Designing an antibody against aspartate 1-decarboxylase

The surface this antibody covers on bacterial aspartate 1-decarboxylase is made of loops, short stretches of strand and the end of a helix. It is mostly polar, with charges of both signs and a hydrophobic isoleucine. All structures and binding effects described here are computed, and none has been measured.

Target sequence: MTISMLQSKIHRATVTDANLNYVGSITIDEELIKKAGMLEFQKVDILDINNGERFSTYIIKGKKGEICLNGAAARKVCIGDLVIIVSYAQMSTDEALNFKPKIVHVNSKNEALE

Starting antibody variable domains: VH: QVQLVQSGAEVKKPGASVKVSCKASGYTITLYPIHWVRQAPGQGLEYMGWIDPKKDLTNYAQKFQGRVTMTRDTSISTVYMEVRRLRSDDTAVYYCATLTHLLDVWGQGTLVTVSS VL: DIVMTQSPSSLSASVGDRVTITCRASQNINSELHWYQHEPGKAPKLLIYAADSLAGGVTSRFSGSGSGTDFTLTISTLQPEDFATYYCLQTWSQPYTFGGGTKVDIK

This is the structural model for those sequences.
Amino acid sequence: MTISMLQSKIHRATVTDANLNYVGSITIDEELIKKAGMLEFQKVDILDINNGERFSTYIIKGKKGEICLNGAAARKVCIGDLVIIVSYAQMSTDEALNFKPKIVHVNSKNEALE
Amino acid sequence: QVQLVQSGAEVKKPGASVKVSCKASGYTITLYPIHWVRQAPGQGLEYMGWIDPKKDLTNYAQKFQGRVTMTRDTSISTVYMEVRRLRSDDTAVYYCATLTHLLDVWGQGTLVTVSS
Amino acid sequence: DIVMTQSPSSLSASVGDRVTITCRASQNINSELHWYQHEPGKAPKLLIYAADSLAGGVTSRFSGSGSGTDFTLTISTLQPEDFATYYCLQTWSQPYTFGGGTKVDIK
Repeated sequence: MTISMLQSKIHRATVTDANLNYVGSITIDEELIKKAGMLEFQKVDILDINNGERFSTYIIKGKKGEICLNGAAARKVCIGDLVIIVSYAQMSTDEALNFKPKIVHVNSKNEALE
Repeated sequence: QVQLVQSGAEVKKPGASVKVSCKASGYTITLYPIHWVRQAPGQGLEYMGWIDPKKDLTNYAQKFQGRVTMTRDTSISTVYMEVRRLRSDDTAVYYCATLTHLLDVWGQGTLVTVSS
Repeated sequence: DIVMTQSPSSLSASVGDRVTITCRASQNINSELHWYQHEPGKAPKLLIYAADSLAGGVTSRFSGSGSGTDFTLTISTLQPEDFATYYCLQTWSQPYTFGGGTKVDIK
């Protein structure tokens, strides 16, 4: 039996732009993608702390500090909003017992904290 | 040129209401929340709350909950802040602002004077 | 609500002086602390964001430091245009809250 487990998250990232006329996606600083163990085109959930919205989209690589919501996703956020970016993984219940999710905390410049 | 332009000064009696407008130009108003901040004479800046003009969502500081209403009309790029049941200690300059380093824009301020 | 305590409430200084203003949060706000300058008759202006980052177009005479609960704004060499009231603002938790302000006057 496989279950969906929290794989990783990027916590309290600041939305730096919102582009209404692009294909729906989230552009994320490439270094944050790497630190979170995420991949370009991976499905993620976005939780907007400021307005309570929760929605799904996929990742595209971005520049340093960039967190940009594109297309339909841009309608869900304001620039400057704090978001939580969450990925899930399917695994067996045996794998899940010892699995630890990767949590990346960032500052308001979207730089990873240690 | 990005700016927030507020409505003019107002004089009100205690118990009345005031509604201050804040019009955005040079950017799309739905991109940023609009925050409201006031300053009473001789006092510091006091945070009141915000409106998300895209979602028509609001959040008010506890002191203002129940007396303040923020609304928007995105067709004219404008948000409004209304204070009801005015008291003399509501005399202040009221500012709208984006309140972020991503866009640091403030309105010119609106003096509201409450006197009997 | 997070209480922001600013010190001093006022100070007198001469052009050329080094000025230090402090802000203390009632709880850990990480680096979600920003500094604003407010000249009478004008709207406030962002100087420092995220505790230590200089806002666009702001002179490097201004600097910020701190994290957690204790934060400092420093003006390295005070100029005539720096006589104003300075406010810290926390954006860690809603509602946002300002410090009480520090008025910097001409000695």

Residues marked HC (heavy chain) or LC (light chain) are the antibody's, and all others are the target's. Numbering runs sequentially along each chain.

1. What is the predicted consequence of arginine in place of HC Lys55, leucine in place of HC His101 and glutamate in place of LC Asp52? Probably much weaker engagement than the starting design. Originally, HC Lys55 forms a salt bridge with Glu53, LC Asp52 forms another with Lys109, and HC His101 grazes Ser108. Both charges are preserved, yet the variant has no reliable pose, and no single mutation can be blamed.

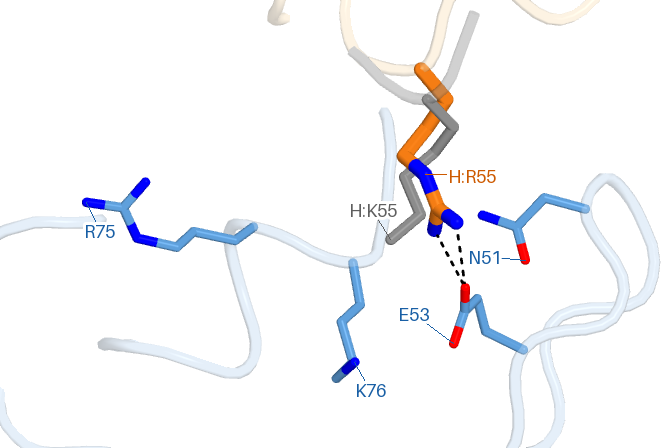
Arginine in place of HC Lys55 near target Glu53 and Arg75, with the old side chain gray, the new one orange and target residues blue. Only one of the repeated predictions is pictured each time, with dashes for its possible hydrogen bonds; only those that persist from model to model count as bonds in the text.

2. Do isoleucine in place of HC Leu31, methionine in place of HC Tyr32 and glycine in place of HC Leu57 improve binding? No, predicted binding is far worse. HC Leu31 and HC Tyr32, in CDR-H1, rest against Ile79, while HC Leu57 meets Asn51. The variant cannot be placed confidently, perhaps because both patches are disturbed at once.

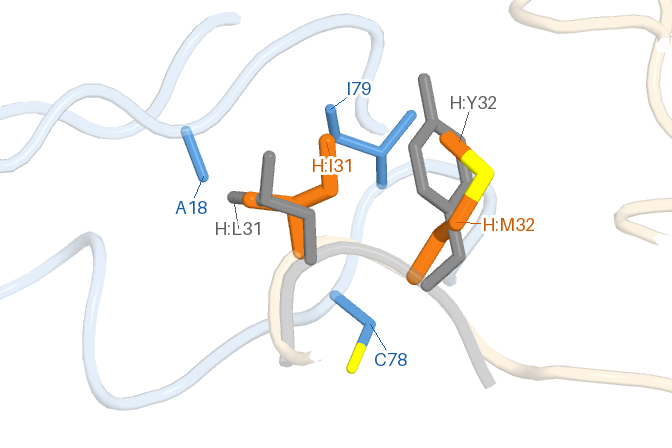
Isoleucine in place of HC Leu31 and methionine in place of HC Tyr32, near target Cys78 and Ile79.

3. Do isoleucine in place of HC Leu31, leucine in place of LC Trp92 and isoleucine in place of LC Tyr96 enhance affinity? No, modelled affinity is greatly diminished. LC Trp92, in CDR-L3, lies against Arg12 and hydrogen-bonds to it through its backbone, while LC Tyr96 only brushes Asn50. No dependable pose remains. Losing the broad tryptophan ring may matter, but the HC Leu31 mutation, shared with trial 2, is also suspect.

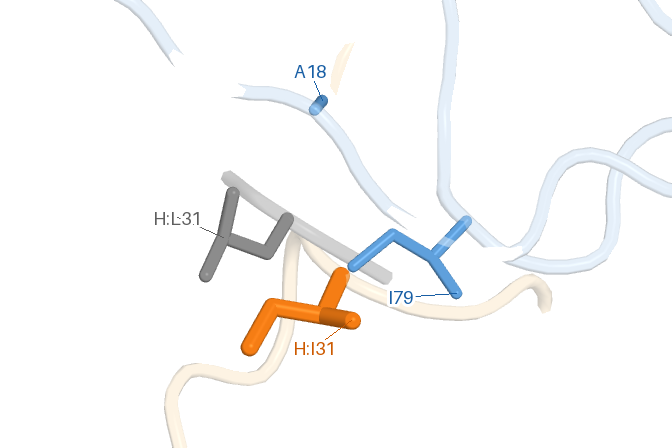
Isoleucine in place of HC Leu31, near target Ala18 and Ile79.

4. Does tryptophan in place of LC Ser53 do anything to binding at all? Yes, it is predicted to weaken it severely. This CDR-L2 serine hydrogen-bonds to Lys109. Tryptophan removes the hydroxyl and probably crowds the site, and the model finds no convincing complex.

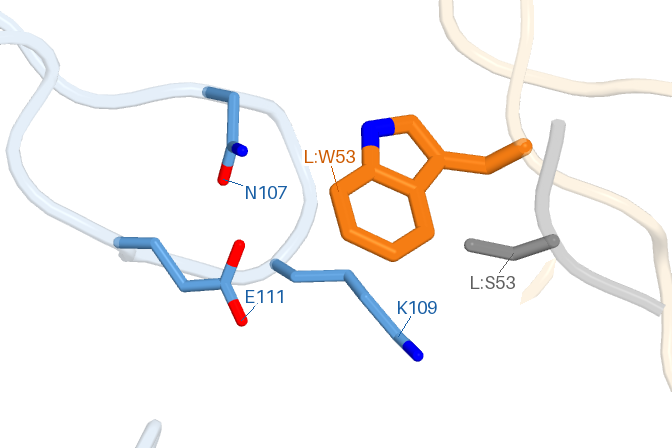
Tryptophan in place of LC Ser53, near target Asn107, Lys109 and Glu111.

5. Is the variant with serine in place of HC Asp52, arginine in place of HC Lys54 and asparagine in place of LC Ser53 a downgrade? Yes, a large predicted downgrade, with no trustworthy pose. HC Lys54, in CDR-H2, normally hydrogen-bonds to the backbone of Ala74 and Val77, where arginine's wider tip may fit poorly. However, the serine bonded to Lys109 and the aspartate skimming Asn51 and Cys78 change too, so the cause is uncertain.

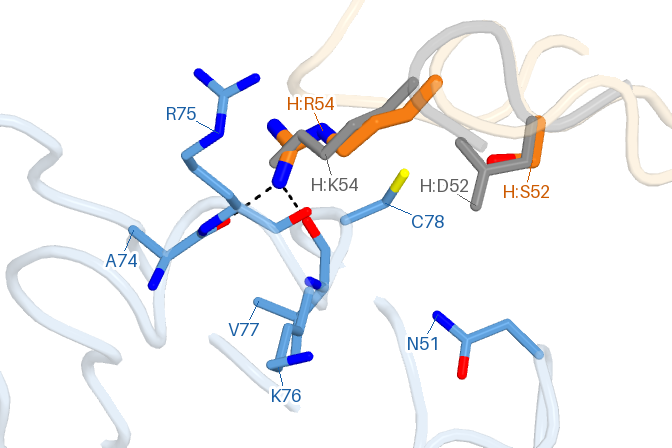
Arginine in place of HC Lys54 and serine in place of HC Asp52, near target Asn51, Ala74, Val77 and Cys78.

6. What's the likely effect of phenylalanine in place of HC Leu102? Likely a large loss in binding. This CDR-H3 leucine nestles against Thr16 and Ile79. Phenylalanine is also hydrophobic, yet yields no reliable pose, suggesting that a larger, rigid ring does not fit. The starting design remains the best design so far.

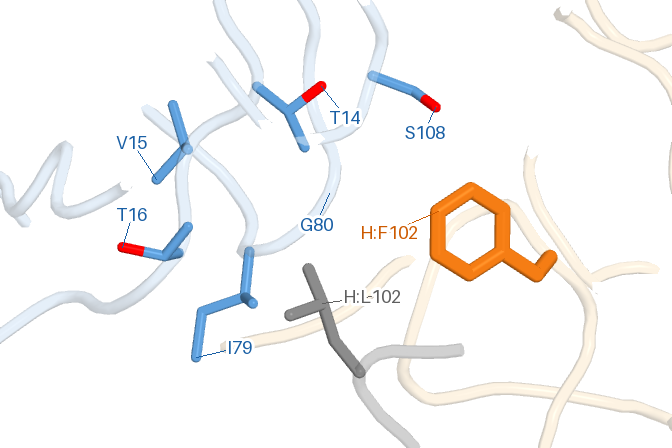
Phenylalanine in place of HC Leu102, laid onto the earlier design's pose near target Thr16 and Ile79.

7. What is the predicted consequence of arginine in place of HC Pro33, glycine in place of HC Leu103 and threonine in place of LC Ser53? Probably stronger engagement. Where proline lay against Cys78, arginine reaches Asn50 and forms a salt bridge with Asp81. Threonine keeps the hydrogen bond to Lys109 and adds packing against it. HC position 103 has no steady contact either way. The credit cannot be divided, and all three mutations are carried forward.

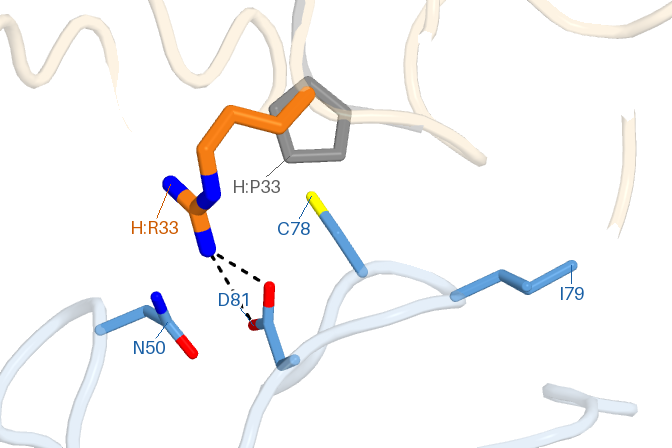
Arginine in place of HC Pro33, near target Asn50, Cys78 and Asp81.

8. Do serine in place of HC Arg33, glycine in place of HC Asp52 and tyrosine in place of HC Leu102 improve binding? No, computed binding is far worse than for the best design so far, and the pose is uncertain. Serine cannot supply the salt bridge to Asp81, and glycine removes a side chain near Asn51. Tyrosine puts a ring beside Thr16 and Ile79, which trial 6 suggests could be harmful enough alone.

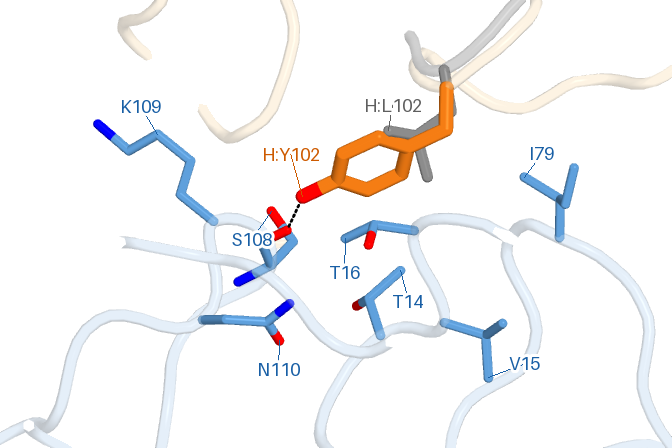
Tyrosine in place of HC Leu102, near target Thr16, Ile79 and Ser108.

9. Do glycine in place of HC Arg33, phenylalanine in place of HC Lys55 and arginine in place of HC Leu57 enhance affinity? No, predicted affinity is comparable. The Asp81 salt bridge disappears, but the new arginine takes over the one to Glu53 and hydrogen-bonds to the Asn51 backbone. Phenylalanine lies against Asn51, Glu53 and Lys76, and neighbouring antibody residues gain contacts with Asn50, Asn51 and Val77. Gains seem to offset losses, and the mutations are not kept.

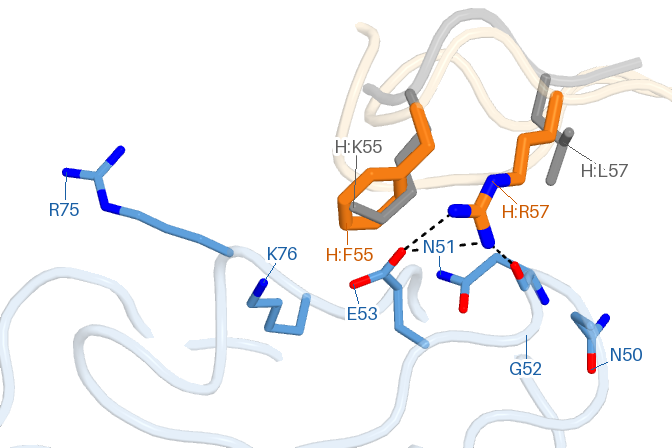
Phenylalanine in place of HC Lys55 and arginine in place of HC Leu57, near target Asn51, Glu53 and Lys76.

10. Does asparagine in place of HC Asp52 do anything to binding at all? Yes, it is predicted to strengthen it. Both side chains only skim Asn51 and Cys78, although HC Lys54 now also rests against Val77. The contacts explain little, but removing a charge while keeping the shape may suit a partly covered position. This becomes the best design so far.

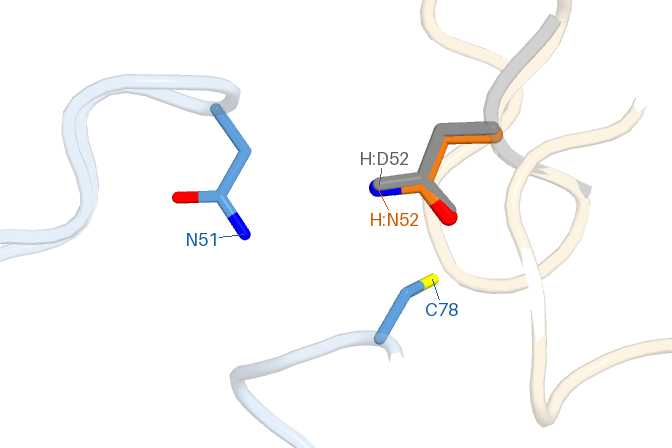
Asparagine in place of HC Asp52, near target Asn51 and Cys78.

11. Is lysine in place of HC Arg33 a downgrade from the best design so far? Yes, a predicted downgrade. Lysine retains the salt bridge with Asp81 and the contact with Cys78 that arginine now makes, but loses Asn50. Arginine's broad, flat tip apparently contributes more than charge, so it stays.

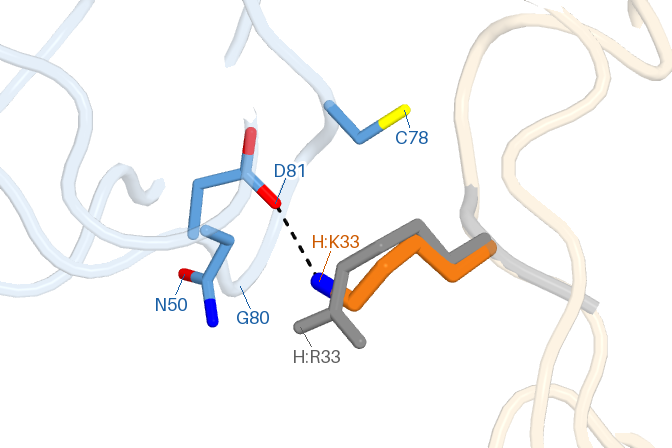
Lysine in place of HC Arg33, near target Asn50, Cys78 and Asp81.

12. What's the likely effect of serine in place of HC Tyr32? Likely a loss in binding. Tyrosine lies against Ile79, whereas the small serine hardly reaches it or Cys78. HC Lys54 also trades contact with Arg75 for Cys78, and HC Lys55 loses its packing against Glu53. The ring may both cover Ile79 and steady the neighbouring loop, and it is retained.

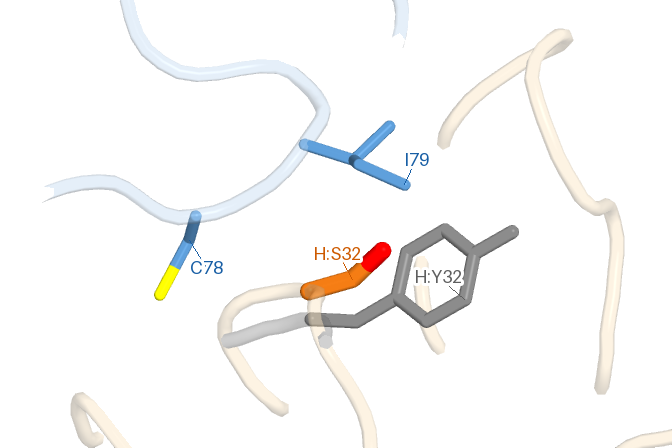
Serine in place of HC Tyr32, near target Cys78 and Ile79.

13. What is the predicted consequence of leucine in place of HC Lys55, leucine in place of HC Gly103 and tyrosine in place of LC Asn30? Probably much weaker engagement. At HC position 55, leucine still touches Asn51 but gives up Glu53, and unlike in trial 9, nothing replaces the salt bridge. HC Trp50 gains Asn50 while HC Lys54 loses packing against Val77. The lost charge pair is a plausible cause, though the other two mutations, which make no steady target contact, could act indirectly.

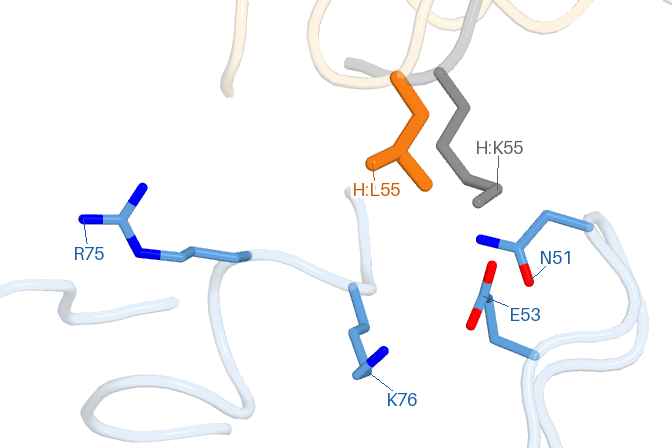
Leucine in place of HC Lys55, near target Asn51 and Glu53.

14. Does lysine in place of LC Tyr49 improve binding? No, it makes predicted binding far worse. This framework tyrosine lies against Lys109. The mutation swaps a supporting ring for a positive charge that probably repels the target's lysine, and no credible pose is found.

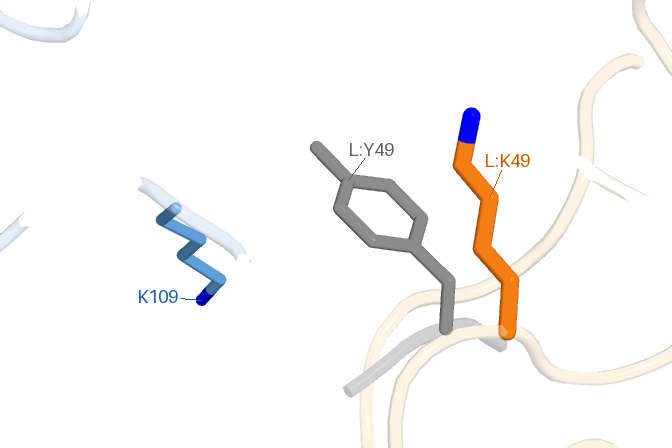
Lysine in place of LC Tyr49, near target Lys109.

15. Does valine in place of LC Ala50 enhance affinity over the best design so far? Yes, modelled affinity is enhanced. This CDR-L2 alanine now only grazes Ser108, whereas valine fits against Asn107 and Lys109, and HC His101 settles onto Ser108. The closer fit apparently outweighs the loss of the salt bridge between LC Asp52 and Lys109. The mutation is carried forward.

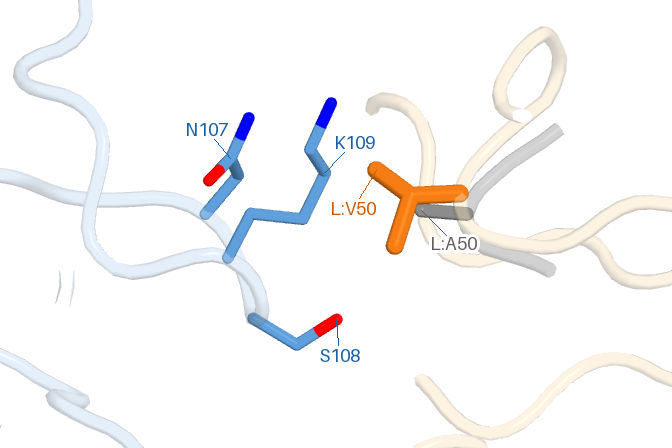
Valine in place of LC Ala50, near target Asn107, Ser108 and Lys109.

16. Does tyrosine in place of HC His101 do anything to binding at all? Not really, the prediction is neutral. Like histidine, this CDR-H3 tyrosine rests against Ser108, and it adds a hydrogen bond to that residue's backbone and contact with Lys109. Why these bring no gain is unclear, and histidine stays.

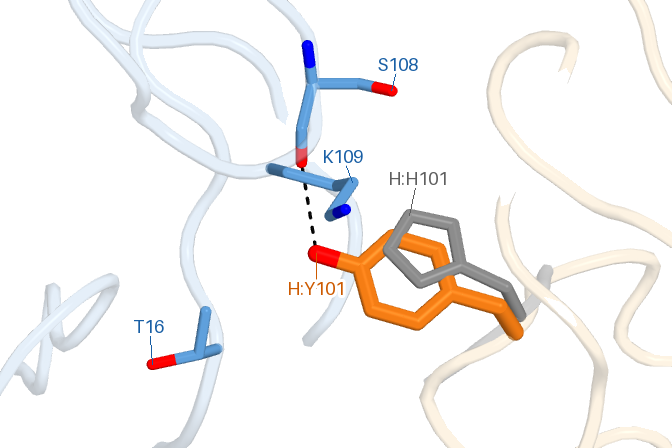
Tyrosine in place of HC His101, near target Thr16, Ser108 and Lys109.

The best design overall comes from trial 15. It carries HC Arg33, HC Asn52, HC Gly103, LC Val50 and LC Thr53, and is predicted to bind far better than the starting design, with a confidently modelled interface.

Final sequences: VH: QVQLVQSGAEVKKPGASVKVSCKASGYTITLYRIHWVRQAPGQGLEYMGWINPKKDLTNYAQKFQGRVTMTRDTSISTVYMEVRRLRSDDTAVYYCATLTHLGDVWGQGTLVTVSS VL: DIVMTQSPSSLSASVGDRVTITCRASQNINSELHWYQHEPGKAPKLLIYVADTLAGGVTSRFSGSGSGTDFTLTISTLQPEDFATYYCLQTWSQPYTFGGGTKVDIK

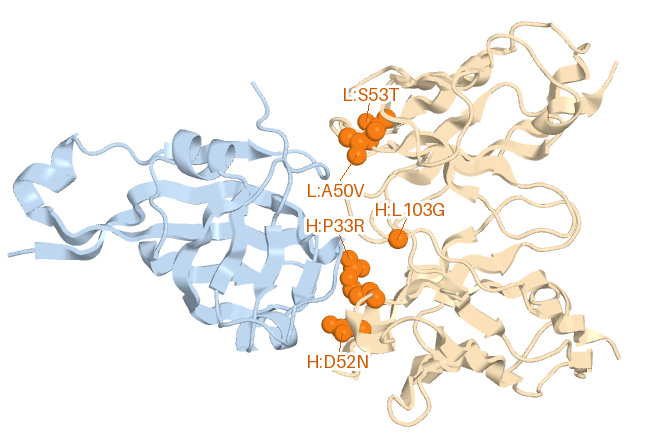
The whole final complex, with the target pale blue, the antibody pale orange and side chains that differ from the start as orange spheres.

What does this target want from a binder? Around Ile79, the predictions favor closely fitted hydrophobic side chains: leucine at HC 102, tyrosine at HC 32 and, less certainly, leucine at HC 31. They favor positive partners for the acidic residues, with arginine at HC 33 facing Asp81 and lysine at HC 55 facing Glu53, although arginine at HC 57 can supply the latter bridge. Neutral asparagine is preferred to aspartate at HC 52. HC Lys54 holds the backbone of Ala74 and Val77 and LC Trp92 covers Arg12, though neither was varied alone.

Along Asn107 to Lys109, the predictions favor tyrosine at LC 49, valine at LC 50 and a small hydroxyl side chain at LC 53, while HC His101 and LC Glu32 engage Ser108. They argue against aromatic rings at HC 102, tryptophan at LC 53, a positive charge at LC 49, shrinking HC Tyr32 to serine, and leaving Glu53 without a partner.